The target is acyl carrier protein from Solitalea.

Target sequence: MNNTEKLINVFSNALGINKEKVNEQLSYQSVKQWDSMAHMVLVAEIEDSFNINIQDKDITQMDTFGNTRNLLEKYNVQFD

Starting nanobody, numbered sequentially rather than by an antibody scheme: QVQLQESGGGLVQPGGSLRLSCAASGTTDSLELLGWYRQAPGKERELVASIWRDGSAKYAESVEGRFTISRDNVKNTLYLQMNSLKPEDTAMYYCRDFVSKSWGQGTQVTVSS

Predicted structure:
Amino acid sequence: MNNTEKLINVFSNALGINKEKVNEQLSYQSVKQWDSMAHMVLVAEIEDSFNINIQDKDITQMDTFGNTRNLLEKYNVQFD
Amino acid sequence: QVQLQESGGGLVQPGGSLRLSCAASGTTDSLELLGWYRQAPGKERELVASIWRDGSAKYAESVEGRFTISRDNVKNTLYLQMNSLKPEDTAMYYCRDFVSKSWGQGTQVTVSS
């Protein structure tokens, strides 16, 4: 399983949405399932899945699936 | 800096109930978001329920209607009331403080006839 598929699975499970809804435009509060509580859970699930610690300043930049993927490269998570 | 200790696990028959507790100590001034996870043998750890400081809660679909998460902000204690227990609920249950990223040591719940 590549890291893109892994990240899609993390978003789907943490937010409780279909994988089909996980795309580049999925954004914070664009679906009711991605609220502030879900955001904190999502961050925690990403950290656990990729064995990283995301800094507080970076958490606010995780406002879309695409921005999150790009941010994770800063933490040495490489996407094909 | 946050220490978490679970209790209340045990052996129970299907259909039974258990109440788990998680006592938080140390630097507890910001316990904004707390949760229960569980891990069954050979499976990944999964989020069961989470609760915000104001009492707003979310549940995994597999436990909704049967489990109730609650918290006492004065005692800094997290609870999980588990009703209508099924064999598939058998797992080690862990509490988590999301802000400090702290985990408890776990308490075993076994549902068996």

Nothing here was measured; every structure and outcome is a computed prediction.

## Variant 1: S50->Y and W52->N

Carrying S50->Y and W52->N in CDR2, the binder was predicted to bind better than the starting design. S50 had only grazed target M37, whereas tyrosine packed against target M37 and V41 and hydrogen-bonded to the backbone of A14. The smaller N52 kept tryptophan's contact with target M37 but gave up M40. Elsewhere, binder L33 reached target V41, and binder K58 gained a hydrogen bond to the backbone of target Q33.

Tyrosine plausibly suited this patch by covering nonpolar side chains with its ring, although the two mutations were not separated here. This variant became the working design.

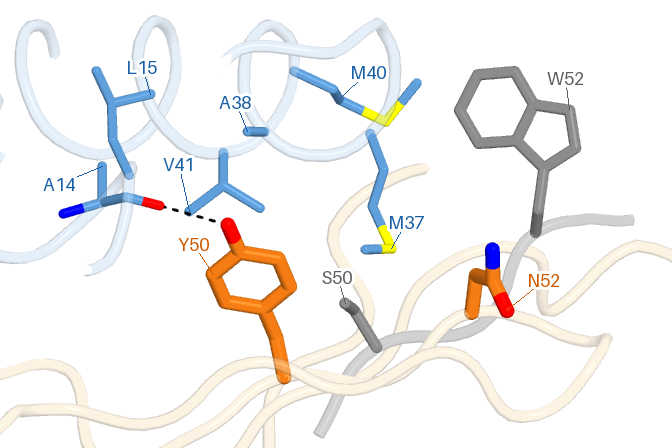
S50->Y and W52->N near target A14, M37, M40 and V41, with old side chains in gray, new ones in orange and target residues in blue. Here and below, any dashes link polar atoms that lie close in one sampled model; the text goes by what most predictions agree on, which may be fewer bonds.

## Variant 2: Y50->R and R96->Y

The modelled interaction between the target and the Y50->R, R96->Y variant suffered badly. No reliable binding pose emerged, so only the old contacts offered clues. One mutation put a charge where Y50 had met nonpolar side chains, and the other removed the CDR3 arginine that formed a salt bridge with target D48. Either could have hurt, and neither was kept.

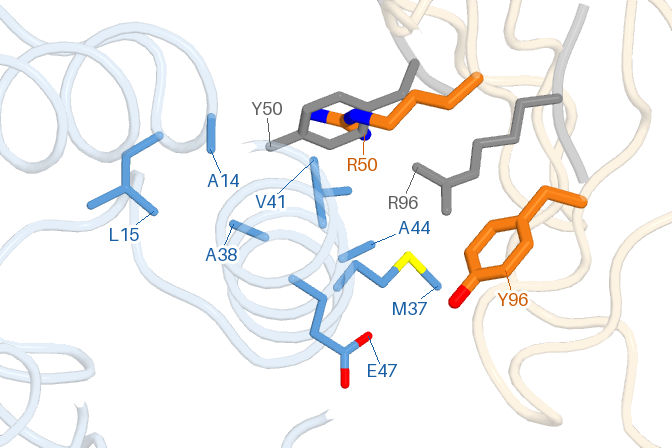
Y50->R and R96->Y with target M37, V41, A44 and E47.

## Variant 3: S56->Y and R96->Y

Together, S56->Y and R96->Y appeared detrimental to predicted binding. S56 in CDR2 had only brushed target M37, and the variant could not be placed with confidence. Losing the bridge from binder R96 to target D48 was again a possible cause, though not an isolated one. The working design stood.

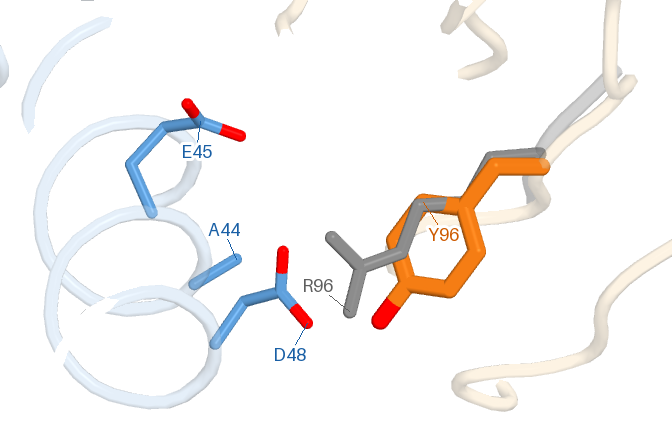
R96->Y beside target A44, E45 and D48.

## Variant 4: Y50->M

With Y50->M introduced, the computed affinity fell sharply. There was no dependable pose to inspect, but this single mutation suggested that hydrophobicity alone was not enough against target M37 and V41. Flexible methionine lacks both tyrosine's flat ring and its hydroxyl. Y50 stayed.

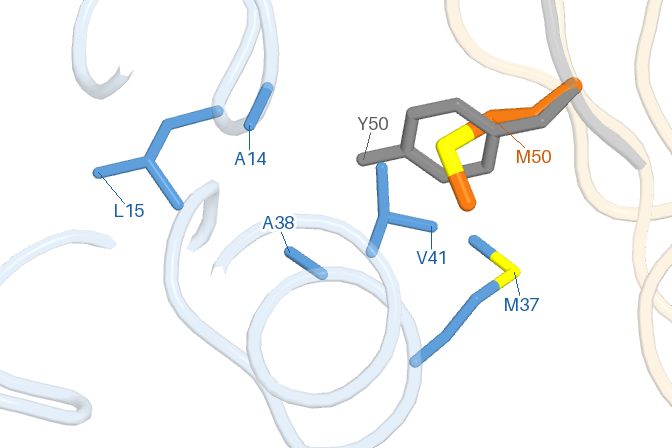
Y50->M, laid onto the earlier design's pose, with target A14, M37 and V41.

## Variant 5: S56->N

Carrying S56->N, the binder was expected to bind better than the working design. Like serine, asparagine only skimmed target M37. Meanwhile, binder L33 lost its packing against target V41, binder Y50 its hydrogen bond to target A14, and binder K58 its packing against target M37. The contacts did not explain the gain, but N56 was carried forward.

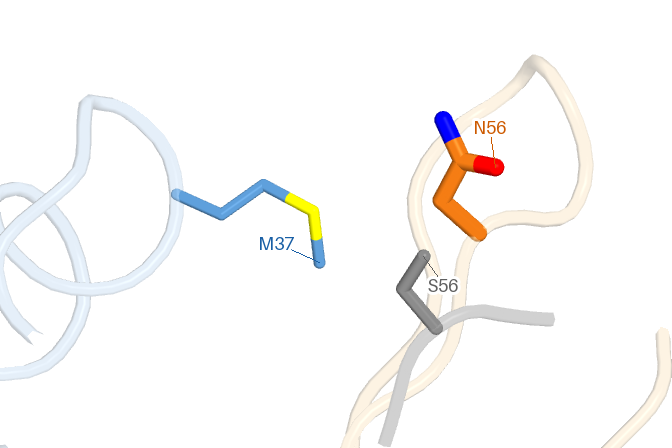
S56->N next to target M37.

## Variant 6: I51->G and K101->R

The predicted interaction between the target and the I51->G, K101->R variant benefited. Position 51 in CDR2 made no lasting target contact before or after, and in CDR3 arginine preserved lysine's salt bridge with target E47. Binder N56 and K58 now both packed against target M37.

Glycine may have let CDR2 settle closer, or arginine's broad charged group may have suited the glutamate better. Both mutations entered the working design, their contributions unresolved.

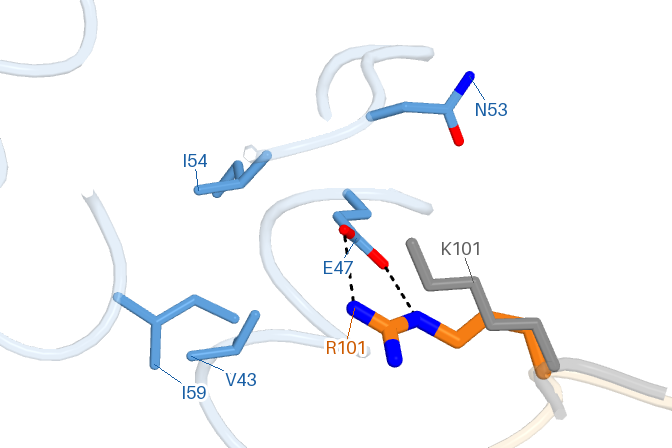
K101->R with target V43, E47, I54 and I59.

## Variant 7: N52->H and V99->P

N52->H with V99->P appeared highly detrimental to modelled binding. Histidine scarcely met target M37, against which asparagine had packed. In CDR3, proline turned valine's marginal contact with target M40 into packing, and binder R101 added packing against target E47. A poorer fit at 52 or proline's restriction of the backbone may have outweighed these additions. Both mutations were dropped.

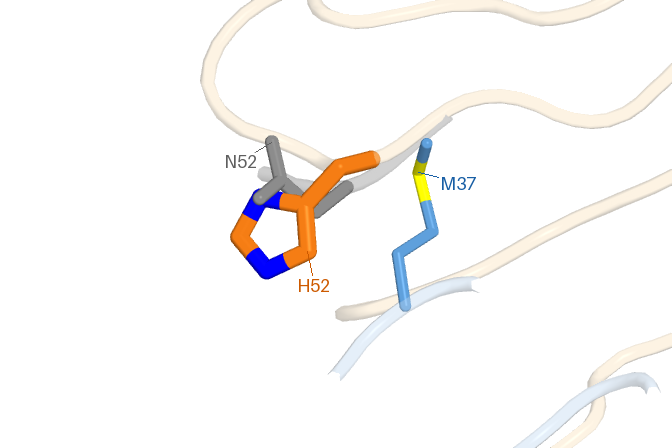
N52->H beside target M37.

## Variant 8: Y50->I and K58->L

With Y50->I and K58->L introduced, the predicted affinity fell steeply, and no trustworthy pose was found. K58 had done three jobs on the target: a salt bridge with D35, a hydrogen bond to the Q33 backbone, and packing against M37. Leucine could offer only the last, while isoleucine removed the aromatic ring at 50. Either loss could have mattered, and the working design was unchanged.

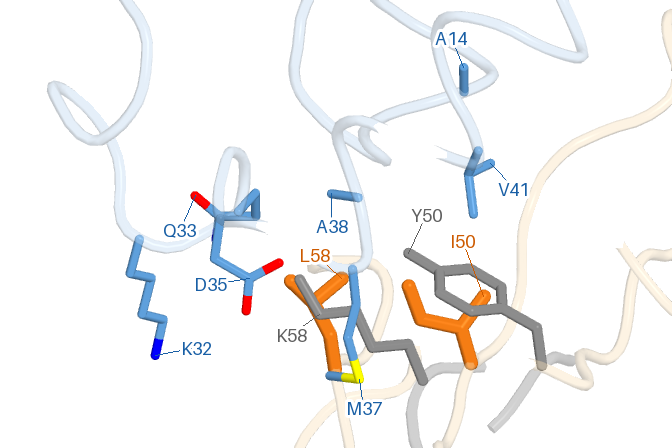
Y50->I and K58->L with target Q33, D35, M37 and V41.

## Variant 9: Y50->W and R96->H

Carrying Y50->W and R96->H, the binder was predicted to bind far worse than the working design. Tryptophan kept target V41 but lost M37, and histidine traded the bridge to target D48 for a glancing contact with A44. Binder K58 lost both polar contacts, and binder N56 its packing.

Other contacts formed: binder R45 bridged to target D48, while binder L47 and F98 packed against target E45 and M40, respectively. This suggested a shifted interface that cost CDR2 much of its hold. Neither mutation was retained.

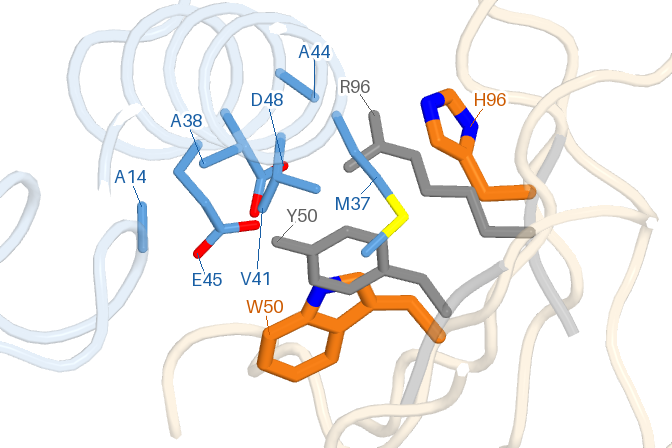
Y50->W and R96->H with target M37, V41, A44 and D48.

## Variant 10: N52->K

The computed interaction between the target and the N52->K variant suffered greatly. Lysine packed against target M37 as asparagine had, and binder Y50 even regained its hydrogen bond to target A14, so the contacts left the loss unexplained. One possibility was the cost of drawing a charge out of water beside a nonpolar residue. N52 remained.

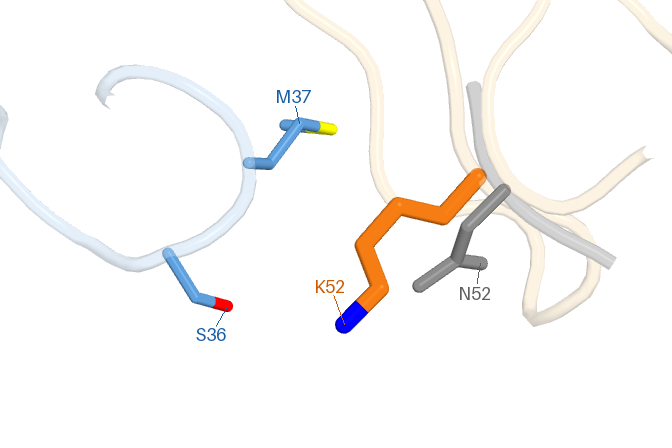
N52->K near target S36 and M37.

## Variant 11: K58->N

K58->N appeared detrimental to predicted binding. The shorter, neutral side chain left target Q33, D35 and M37, making only faint contact with N13, L15 and G16. Binder L33 recovered target V41 and binder Y50 its bond to target A14, but these apparently could not replace lysine's contacts. K58 was kept.

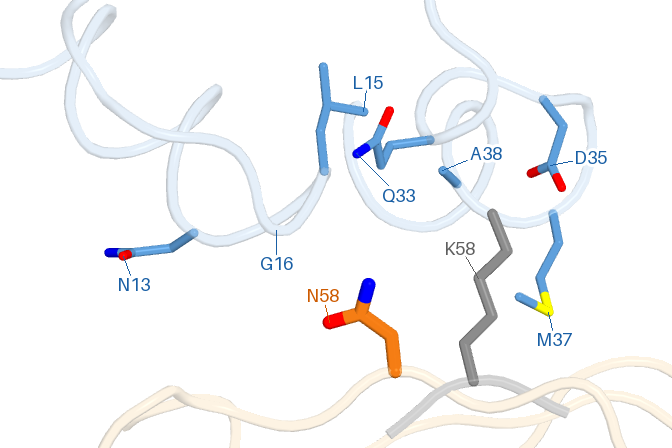
K58->N with target N13, L15, G16, Q33, D35 and M37.

## Variant 12: L33->I and Y50->S

With L33->I and Y50->S introduced, the modelled affinity fell. In CDR1, isoleucine preserved leucine's packing against target M37 and M40. Serine, however, hardly reached target M37 and V41, which tyrosine had covered. Binder N56 also lost its packing, and binder K58 its bond to target Q33. The contact losses lay in CDR2, though the pairing left the cause open. The variant was set aside.

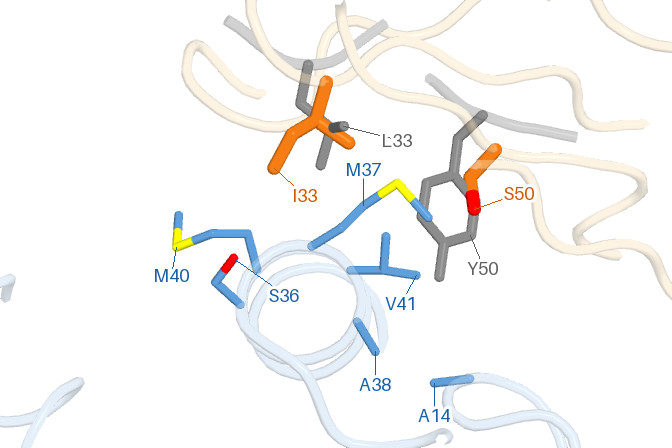
L33->I and Y50->S with target M37, M40 and V41.

## Variant 13: L33->I and F98->W

Carrying L33->I and F98->W, the binder was expected to bind much worse than the working design. I33 added target V41 to M37 and M40. In CDR3, tryptophan kept target V41, lost A44 and hydrogen-bonded to E45. Binder Y50, K58 and R96 gained contacts with target A14, A38 and E45, respectively, while binder N56 lost its packing and K58 its bond to target Q33.

The larger ring may have displaced the binder, but neither mutation was tested alone. Despite the added contacts, both were discarded.

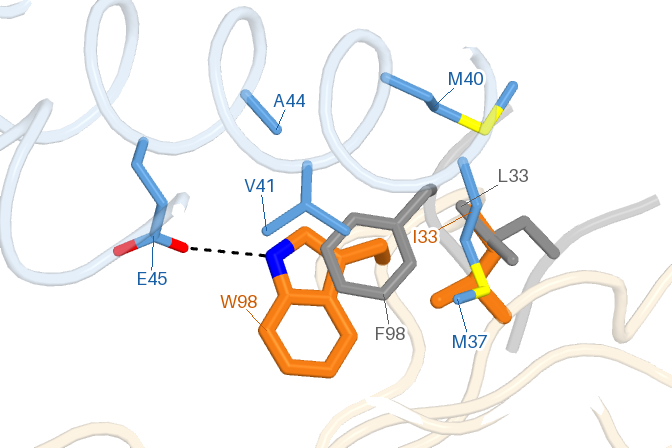
L33->I and F98->W with target M37, M40, V41, A44 and E45.

## Variant 14: Y50->S

The predicted interaction between the target and the Y50->S variant suffered. As in variant 12, serine only brushed target M37 and V41, and binder N56 and K58 lost the same contacts. New packing of binder E32 against target M40 and binder L47 against target V41 did not compensate. Removing tyrosine was thus enough to cause a loss, probably because its ring both covered the patch and helped position CDR2. Y50 was retained.

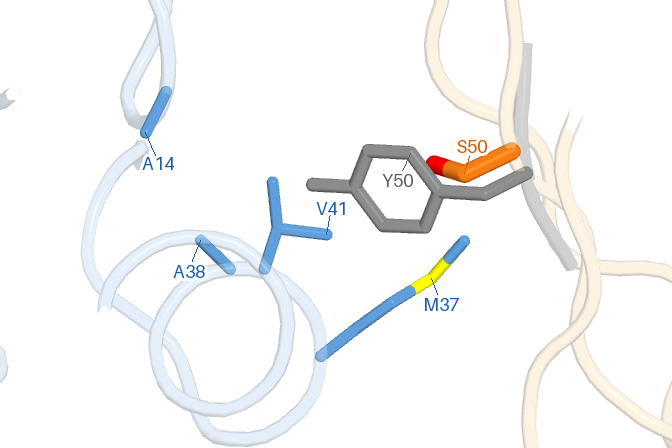
Y50->S beside target A14, M37, A38 and V41.

## Variant 15: K58->G

K58->G appeared severely detrimental to computed binding. Lacking a side chain, glycine lost the contacts with target Q33, D35 and M37, and nothing was gained elsewhere. That absence of compensation, perhaps with a looser backbone, could explain why it fared worse than asparagine. The working design kept its lysine.

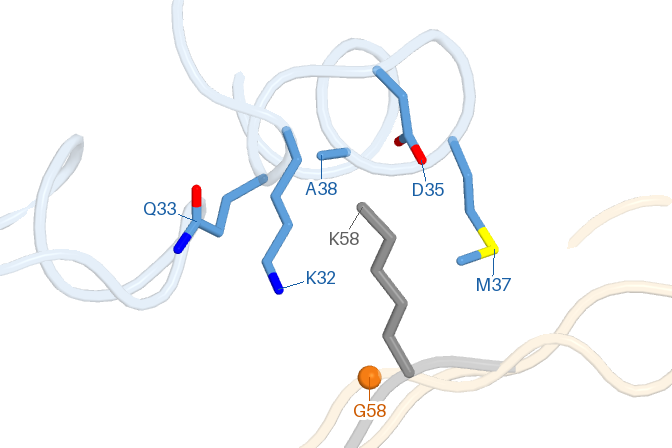
K58->G near target Q33, D35 and M37.

## Variant 16: K58->E and R101->H

With K58->E and R101->H introduced, the predicted affinity fell a long way. E58 placed a negative charge near target D35, presumably turning attraction into repulsion. H101 packed against target A44 and E47 and hydrogen-bonded to the latter, but arginine's salt bridge was gone. With both charge pairs lost together, neither mutation could take sole blame, and neither was adopted.

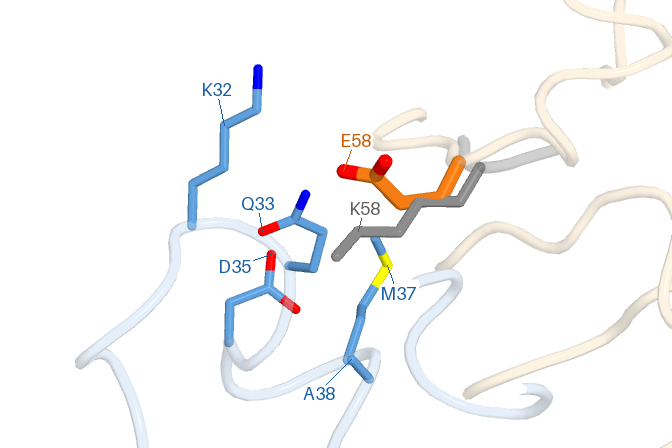
K58->E with target K32, Q33, D35 and M37.

## The final design

Variant 6 was the best overall, predicted to bind far better than the starting design. It carried S50->Y, I51->G, W52->N, S56->N and K101->R, and its interface was modelled with confidence.

Final sequence: QVQLQESGGGLVQPGGSLRLSCAASGTTDSLELLGWYRQAPGKERELVAYGNRDGNAKYAESVEGRFTISRDNVKNTLYLQMNSLKPEDTAMYYCRDFVSRSWGQGTQVTVSS

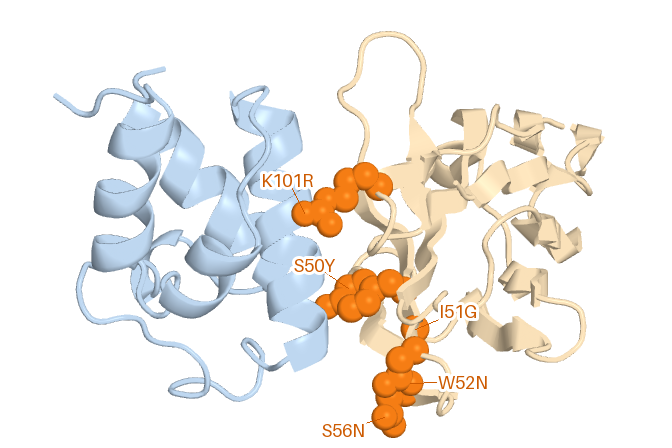
The final complex, with the target in pale blue, the binder in pale orange and side chains that differ from the start as orange spheres.

## What this target wants

The predictions favored close packing over the target's nonpolar helical patch. Binder L33, Y50, N52 and N56 gathered around target M37, with L33 also covering target M40 and Y50 target V41, while binder F98 lay against target V41 and A44. At binder position 50, tyrosine beat serine and, by more, methionine, suggesting that shape mattered beyond bulk. Asparagine was preferred to lysine at 52 and to serine at 56.

Around that patch, the predictions favored long, positive side chains facing acidic ones: binder K58, R96 and R101 paired with target D35, D48 and E47, respectively. The evidence was firmest for K58, the only one of these mutated alone. Binder Y37, in the framework, added a hydrogen bond to target E45.

The models argued against shortening and neutralizing binder K58, replacing Y50, or putting lysine at 52. Less certainly, since they came only in pairs, they disfavored losing the arginine at 96 or 101, and placing histidine at 52, glutamate at 58, tryptophan at 98 or proline at 99.